# Side-chain swaps in an antibody Fv against a PEBP family protein

The target was a PEBP family protein from Candidatus Berkelbacteria: MKLVSSDFQNNGELPAKFTCDGEGIWPNLQWSEFPAETKSFTFYLYDPDAPSGNFIHWFLINIPKEIVEIKSDEKPTCDELSNSSGKVGWYPPCPPSGKHRYVFEIFALSVEKLNISEIKNKTDLSSYILDSAQIIGLYQRK

The starting binder was an antibody Fv: VH: DVQLKQSGPGLVQPSQSLSITCTVSGFSIRVASFHWVRQSPGKGLEWLGVIWYQDLILYNAAFISRLTISKDNSKSQVFFKMNSLQANDTGIYYCGRGSPGFTKLYWGQGTSVTVSS VL: DIQMTQTTSSLSASLGDRVTISCRASQDIFNLLNWYQQKPDGTVKLLIYYASFLESGVPSRFSGSGSGTDYSLTISNLEQEDIATYFCQQDFSDSITFGGGTKLEIK

Structure prediction before any mutation:
Amino acid sequence: MKLVSSDFQNNGELPAKFTCDGEGIWPNLQWSEFPAETKSFTFYLYDPDAPSGNFIHWFLINIPKEIVEIKSDEKPTCDELSNSSGKVGWYPPCPPSGKHRYVFEIFALSVEKLNISEIKNKTDLSSYILDSAQIIGLYQRK
Amino acid sequence: DVQLKQSGPGLVQPSQSLSITCTVSGFSIRVASFHWVRQSPGKGLEWLGVIWYQDLILYNAAFISRLTISKDNSKSQVFFKMNSLQANDTGIYYCGRGSPGFTKLYWGQGTSVTVSS
Amino acid sequence: DIQMTQTTSSLSASLGDRVTISCRASQDIFNLLNWYQQKPDGTVKLLIYYASFLESGVPSRFSGSGSGTDYSLTISNLEQEDIATYFCQQDFSDSITFGGGTKLEIK
């Protein structure tokens, strides 16, 4: 499985456009080379360098198997879960200090649909994961 | 360059409705949140409500009975409608763009509204 | 609702002065605080976001500080164009709220 972006390279700089210092929208993402038995995707964006530990920025479940990209000008068909601020949906990268890693992950799942009430963390997915990929963006505030 | 351009009336009769259109250029409104804020004469800023990029709407409880916020993604427009205006609704009405989950606002030029008796 | 208090409603200062405007939240807002400038013509602009970060194009004489419930906007070397009303705004709640404003006049 592969995950790429037209907006940044893996371990490259995340443009300010996709952070609290810019427009604060999500980047373009595309995935491929996933198992044929894949029935849905889950997307997960987190900051492992946050002071509180792994800060969840975006958590999407139940992405239909026909969808293989996230476009920066529209949200994909999915269910959005809570981010670590306590709100549902996207929270842009906004490191308080230093250079942080922003880890964009895609999971190919063996099930078509997850129950929203049963999913709190990506660890709740472990029995359904067929394959995964990630891309890392680096960002430091000015 | 992102711009928010507001239209709407300058003078409104008591008990009538106010409609303001906020037209957005240089940015897709599908991935932004839009707030409405007003300022009465000699007062601070009062938040009226928001439409989130998910199309969820939250109103200030004091206005929920007479306020409607909506948008048209294909026209890049956000709409504000408030019914049953009274003299104390006189003020400047603003639309403001926030990011999806972080509300630092970029403001329209404002629409001056006078409710004459 | 989170109440934002600017105890000083009006402030007079001389050109070249250093001015500090205070804002207090009714609870911890975790630095999710923005500052705006409203010019006499009604134009509103973002100055500072996330308590201390300068918006692009804003003069470096503007700065923000604070944490928890207590925040400040500082204008160093005051200029004529700084005649405006200044508002704080919290972004911690889905229902954002504003301070009452501080009108700055130059003598």
């Amino acid at each position: 499985m592969k995950l790429v972006s037209s907006d940044f390279q893996n371990n490259g700089e995340l443009p300010a456009k996709f952070t609290c210092d810019g427009e604060g929208i999500w980047p373009n993402l595309q995935w491929s080379e996933f198992p044929a038995e894949t029935k849905s995707f889950t997307f997960y964006l987190y900051d492992p360098d946050a002071p509180s530990g792994n800060f969840i920025h975006w958590f999407l479940i139940n992405i239909p198997k026909e969808i293989v990209e996230i476009k920066s000008d529209e949200k994909p068909t999915c269910d959005e879960l809570s981010n670590s601020s306590g709100k549902v949906g996207w929270y842009p990268p906004c490191p308080p200090s230093g250079k942080h890693r922003y880890v964009f992950e895609i999971f190919a799942l063996s099930v078509e649909k997850l129950n929203i009430s049963e999913i709190k963390n990506k660890t709740d997915l472990s029995s359904y994961i067929l394959d995964s990929a990630q891309i890392i963006g680096l960002y430091q505030r000015k | 360059d992102v711009q928010l351009k507001q239209s709407g009336p300058g003078l409104v009769q008591p008990s009538q409705s106010l409609s303001i259109t906020c037209t957005v250029s240089g940015f897709s409104i599908r991935v932004a949140s839009f707030h409405w804020v007003r300022q009465s004469p000699g007062k601070g800023l009062e938040w009226l409500g928001v439409i989130w990029y998910q199309d969820l709407i939250l109103y200030n409880a004091a206005f929920i009975s007479r306020l409607t916020i909506s948008k048209d993604n294909s026209k890049s427009q956000v709409f504000f409608k408030m019914n049953s205006l009274q003299a104390n609704d006189t003020g400047i009405y603003y639309c403001g763009r926030g990011s999806p989950g972080f509300t630092k606002l970029y403001w329209g030029q404002g629409t001056s509204v006078t409710v004459s008796s | 609702d989170i109440q934002m208090t600017q105890t000083t409603s009006s402030l007079s200062a001389s050109l070249g002065d250093r001015v500090t405007i205070s804002c207090r939240a009714s609870q911890d807002i975790f630095n999710l605080l923005n500052w705006y400038q409203q010019k006499p013509d009604g134009t509103v602009k973002l100055l500072i976001y996330y308590a201390s970060f300068l918006e692009s194009g804003v003069p470096s004489r503007f700065s923000g500080s604070g944490s928890g419930t207590d925040y400040s906007l500082t204008i160093s070397n005051l200029e004529q164009e700084d005649i405006a009303t200044y508002f704080c705004q919290q972004d911690f709640s889905d229902s954002i709220t504003f301070g009452g404003g501080t009108k700055l006049e130059i003598k």

The site consisted mostly of loops. The binder's heavy chain (HC) met target C20 to W26, D73 to K75, E80 and V88 to P92, while its light chain (LC) met target D21, C94 and R141. Numbering runs sequentially along each chain, without an antibody scheme.

All structures and binding effects were computed, not measured. Each design was compared with the parent sequence, meaning the best one found up to that point.

## HC R97Y + LC L32Q + LC Y49R

Given HC R97Y + LC L32Q + LC Y49R, predicted binding dropped. Framework residue LC Y49 had rested against target D21 and hydrogen-bonded to it. Arginine bonded instead to target Y91 and the C94 backbone, but brought a positive charge near target R141, a possible source of repulsion. HC Y97 gained a bond to the target E23 backbone, and LC Q32 only grazed target S85. The pose shifted, costing HC contacts with target G24, I25 and W26. The parent was kept.

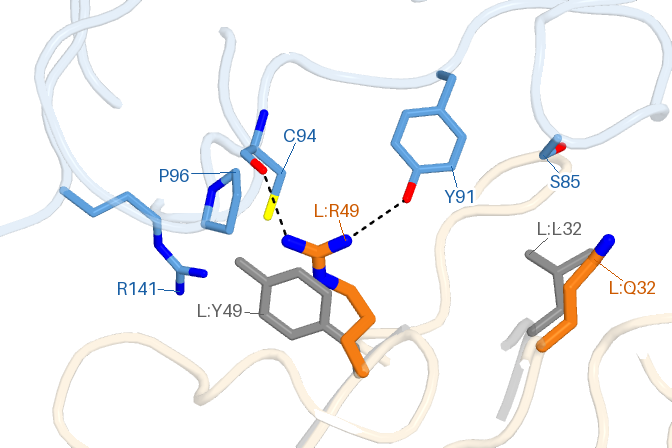
LC Y49R and L32Q near target S85, Y91, C94, P96 and R141, with the old binder laid onto the new pose (old side chains gray, new orange, target blue). Dashes in these pictures mark polar contacts in a single prediction; only those that persist from model to model count as bonds in the text.

## HC S28Y + HC S99Y + LC Y49G

Predicted affinity for the HC S28Y + HC S99Y + LC Y49G variant fell sharply, and it could not be placed reliably on the target. In the parent, HC S28 bonded to the target D73 backbone and HC S99 lay against target G24. Two tyrosines may have crowded these spots, while glycine removed the LC side chain that held target D21.

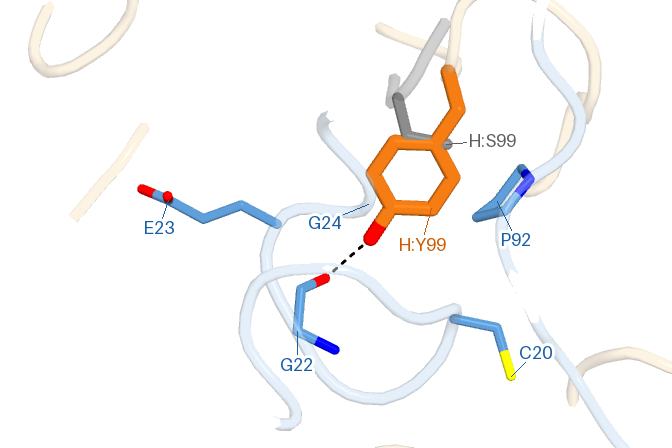
HC S99Y beside target C20, G22, E23, G24 and P92.

## HC F27I + HC S99T

The computed outcome for HC F27I + HC S99T was a wash, so the parent stayed. In CDR-H1, isoleucine kept the phenylalanine's contact with target I25 but lost E23. In CDR-H3, threonine only brushed target G24. HC R97 gained a bond to the target E23 backbone, perhaps offsetting the lost packing.

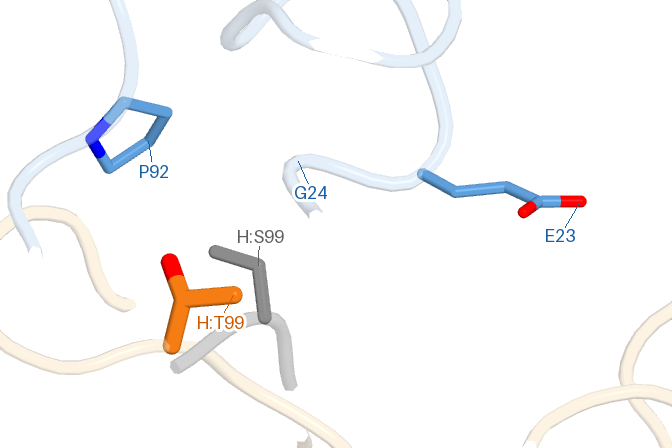
HC S99T beside target E23, G24 and P92.

## HC F27Y + LC L32F

HC F27Y + LC L32F was strongly unfavorable for predicted binding. HC Y27 still met target E23 but lost the hydrophobic contact with I25. In CDR-L1, phenylalanine settled against target Y91, which leucine had hardly reached. This small exchange did not explain so large a loss.

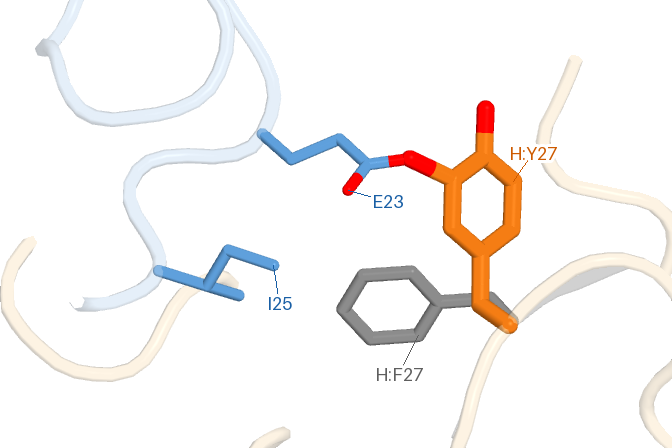
HC F27Y beside target E23 and I25.

## HC R97N

HC R97N seemed to diminish modelled affinity. The arginine, at the base of CDR-H3, had only skimmed target E23. Asparagine made no lasting contact, and HC V31 lost target I25. Both replacements tried here removed a positive charge near an acidic loop, so arginine may have supplied longer-range attraction.

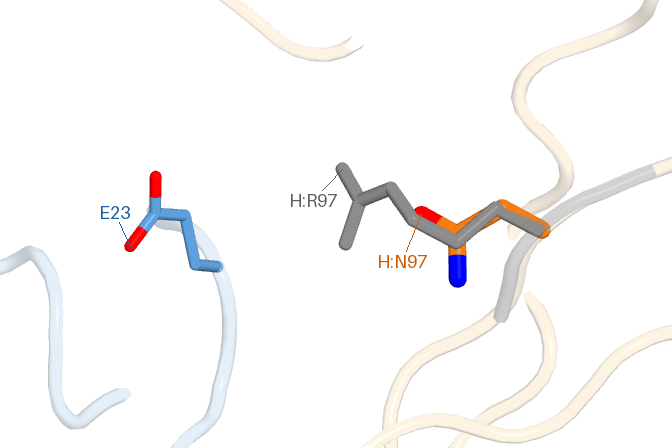
HC R97N near target E23.

## HC S99H

With HC S99H, the predicted interface was likely worse than the parent's. Histidine kept the contact with target G24, added E23, and bonded to the backbones of G22 and E23. More contacts thus did not mean a better design. Since threonine had been tolerated, the ring may have been too bulky so close to the target backbone.

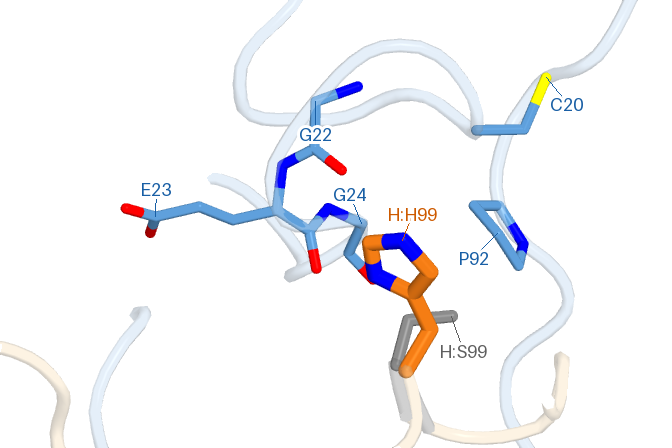
HC S99H beside target C20, G22, E23, G24 and P92.

## HC F102I + LC F53L

Given HC F102I + LC F53L, computed binding dropped steeply. HC F102, in CDR-H3, had lain against target C20 and P92, whereas isoleucine met Y91 and P92 and lost C20. In CDR-L2, leucine still touched target R141, but without a ring it could offer no cation–π attraction. Either lost aromatic face could have been responsible.

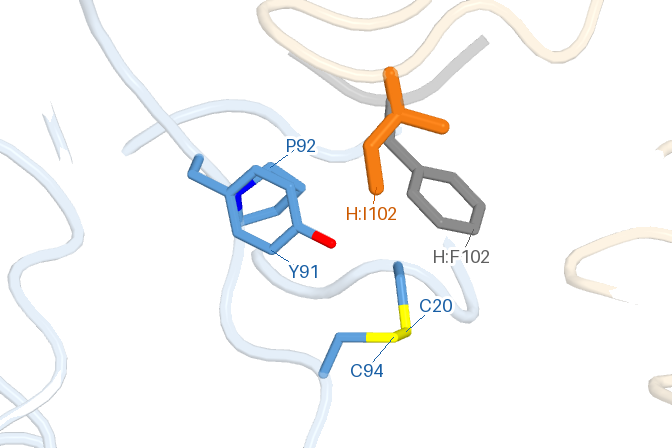
HC F102I among target C20, Y91, P92 and C94.

## HC G98A + LC S52N

Predicted affinity for the HC G98A + LC S52N variant went up, and it became the parent sequence. Neither position, in CDR-H3 and CDR-L2 respectively, held a steady target contact before or after. HC F102, however, gained target C94. Alanine restricts a backbone more than glycine does and may have steadied CDR-H3, although the swaps were not tested apart.

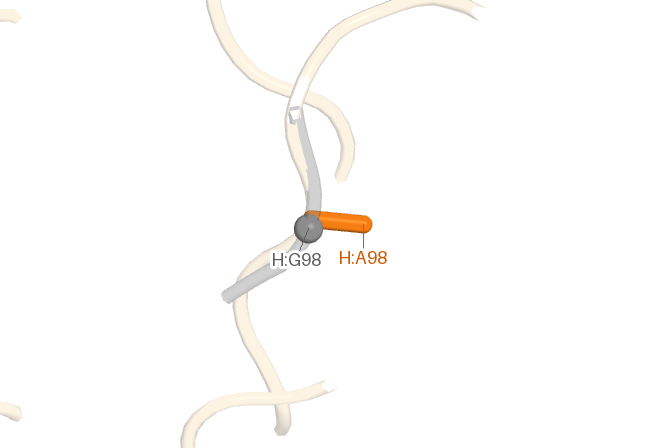
HC G98A, with no target residue near enough to be drawn.

## HC S99N + LC L32I

Against this new parent, the modelled outcome for HC S99N + LC L32I was a loss. HC N99 touched target E23 as well as G24, and LC I32 gave up leucine's faint contact with target Y91. HC F102 lost both target C20 and C94, suggesting that a larger residue at HC 99 may have disturbed the loop.

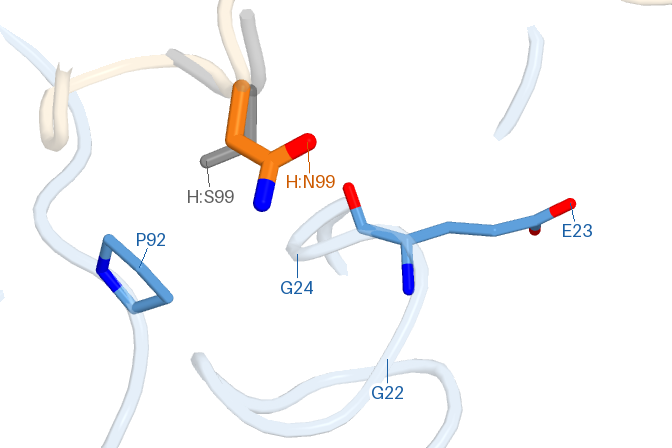
HC S99N beside target G22, E23, G24 and P92.

## HC F27Y + HC G101Y

HC F27Y + HC G101Y was predicted to be unfavorable for binding. Y27 again missed target I25. In CDR-H3, Y101 filled space that glycine had left, contacting target K87, Y91 and P92 and bonding to S85. However, LC D91 lost its salt bridge and backbone hydrogen bond with target K87, which may have outweighed the added packing.

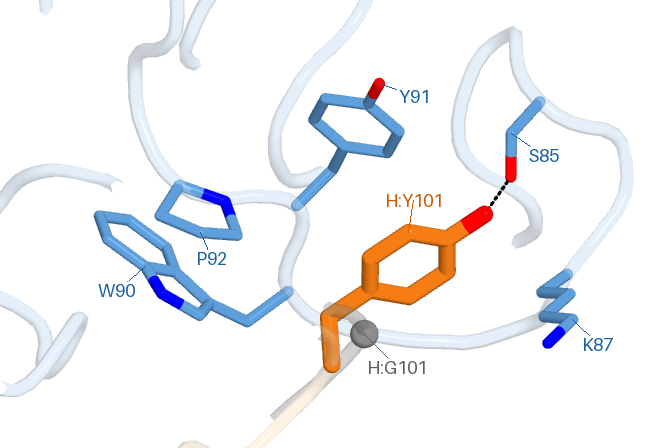
HC G101Y among target S85, K87, W90, Y91 and P92.

## HC S33D

HC S33D appeared to enhance computed affinity and was carried forward. Neither serine nor aspartate at this CDR-H1 position made a steady target contact, but HC S99 gained a bond to the target E23 backbone. The benefit belonged to this one swap and was probably indirect, perhaps through the positioning of CDR-H3.

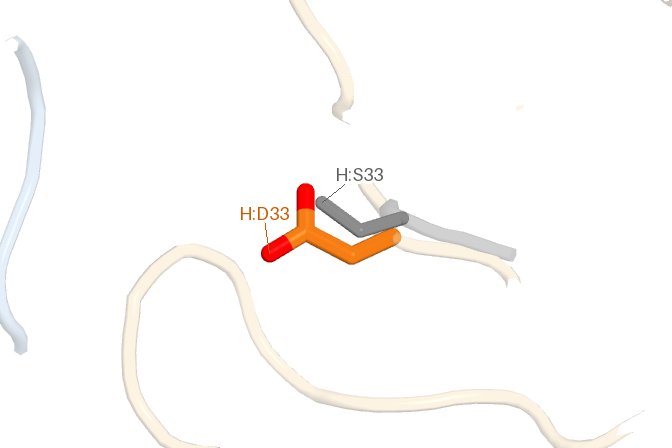
HC S33D, with no target residue within drawing distance.

## HC R30M + HC P100T

With HC R30M + HC P100T, the modelled interface was likely far worse than the parent's. Methionine still touched target E74, though without arginine's complementary charge, and threonine still touched target W90. The bond from HC S99 to target E23 vanished, as did the salt bridge from LC D91 to target K87. Proline's rigid ring may have been holding CDR-H3 in shape.

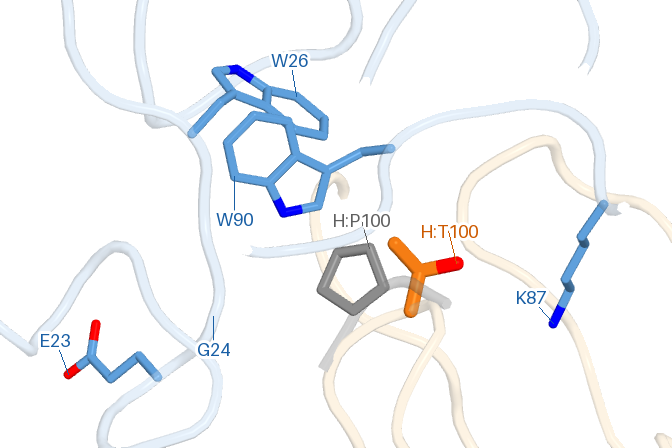
HC P100T among target E23, G24, W26, K87 and W90.

## HC R30T + HC L56K

Given HC R30T + HC L56K, predicted binding stayed level, and the parent was retained. In CDR-H1, threonine traded arginine's contact with target E74 for a bond to the D73 backbone. HC 56, in CDR-H2, stayed clear of the target with either residue. R30 therefore seemed replaceable, which pointed toward P100T as the costlier swap in the previous design.

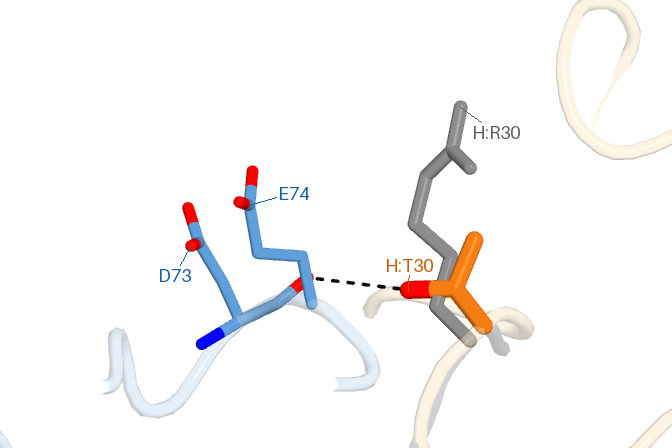
HC R30T beside target D73 and E74.

## HC S28V + HC Y53F + HC F102P

Predicted affinity for the HC S28V + HC Y53F + HC F102P variant went far down, and no dependable complex emerged. In CDR-H2, Y53 had nestled among target W26, K75, E80 and W90, bonding to E80 and the W90 backbone. Phenylalanine lacked the hydroxyl for such bonding. Valine likewise removed the hydroxyl of S28, near target D73, and proline removed the ring covering target C20, Y91, P92 and C94. Their separate costs were unknown.

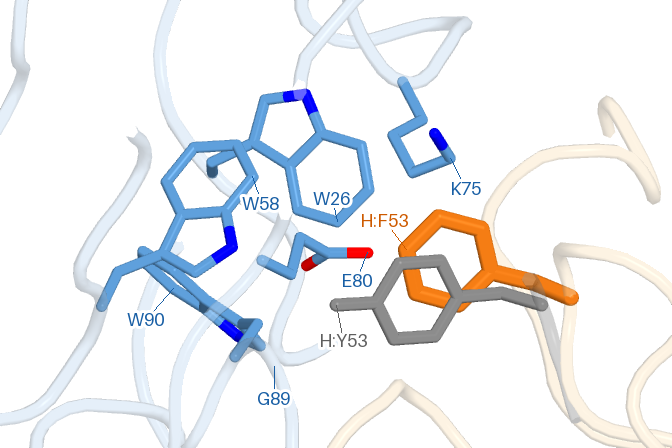
HC Y53F laid onto the parent's pose, among target W26, W58, K75, E80, G89 and W90.

## HC Q54N + HC I57K + LC D94L

The computed outcome for HC Q54N + HC I57K + LC D94L was a gain, making it the new parent. In CDR-H2, the shorter N54 kept glutamine's bond to the target V88 backbone, added one to E80 and contacted K75. K57, like the isoleucine before it, stayed off the target. In CDR-L3, leucine lay against target K87, plausibly along its hydrocarbon stem, where aspartate had only grazed it.

Nearby, HC Y53 gained a bond to target W58 and HC L56 met target V88, although HC F27 lost target I25. A closer fit of CDR-H2 may have contributed, but no swap was isolated.

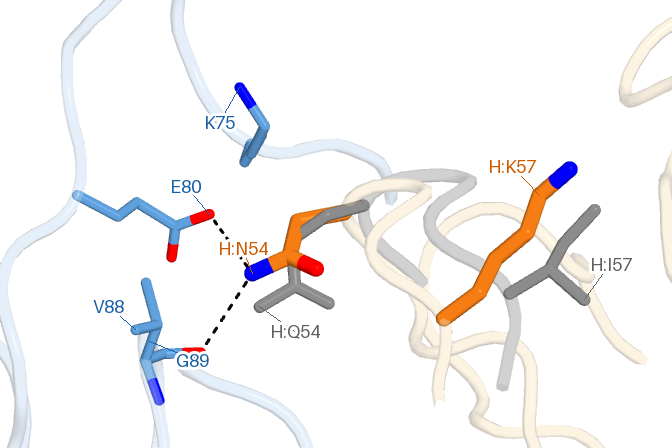
HC Q54N and I57K near target K75, E80, V88 and G89.

## HC Y53W + HC N54S

HC Y53W + HC N54S was highly unfavorable for predicted binding and left the binding mode uncertain. Both parent residues had bonded to target E80. Tryptophan, like phenylalanine, lacked tyrosine's hydroxyl and was bulkier too, while serine may have been too short to bridge target E80 and V88. The parent was kept.

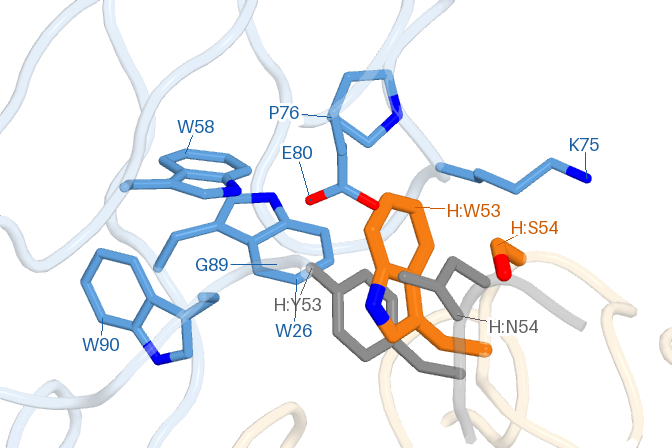
HC Y53W and N54S among target W26, W58, K75, P76, E80, G89 and W90.

## What the target asked of a binder

The best design combined HC S33D + G98A + Q54N + I57K with LC S52N + D94L. It had a confidently modelled interface and far better predicted binding than the start.

Its sequence was: VH: DVQLKQSGPGLVQPSQSLSITCTVSGFSIRVADFHWVRQSPGKGLEWLGVIWYNDLKLYNAAFISRLTISKDNSKSQVFFKMNSLQANDTGIYYCGRASPGFTKLYWGQGTSVTVSS VL: DIQMTQTTSSLSASLGDRVTISCRASQDIFNLLNWYQQKPDGTVKLLIYYANFLESGVPSRFSGSGSGTDYSLTISNLEQEDIATYFCQQDFSLSITFGGGTKLEIK

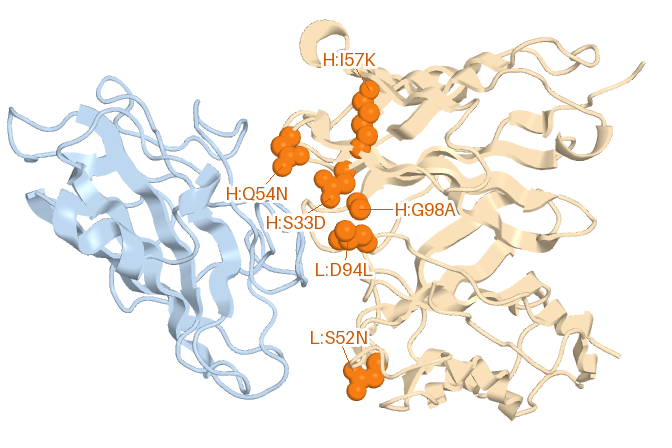
The final complex, with the target pale blue, the binder pale orange and the changed side chains as orange spheres.

The predictions favored two aromatic anchors: HC Y53, placing a ring and hydroxyl among target W26, W58, E80 and W90, and HC F102, covering target C20 and Y91 to C94. Around them, they favored a short amide at HC 54, arginine at HC 97, a small residue at HC 99, and proline and glycine at HC 100 and 101. On the LC, the preferred arrangement had Y49 at target D21, F53 at target R141, and D91 and L94 at target K87. Most of these preferences came from combined swaps and remained inferences.

The predictions argued against bulk at HC 99, tyrosine at HC 27, positive charge near target R141, and changes that broke the salt bridge to target K87. They also favored HC D33 and the pair HC A98 + LC N52, none of which touched the target steadily, so positions behind the interface deserved attention too.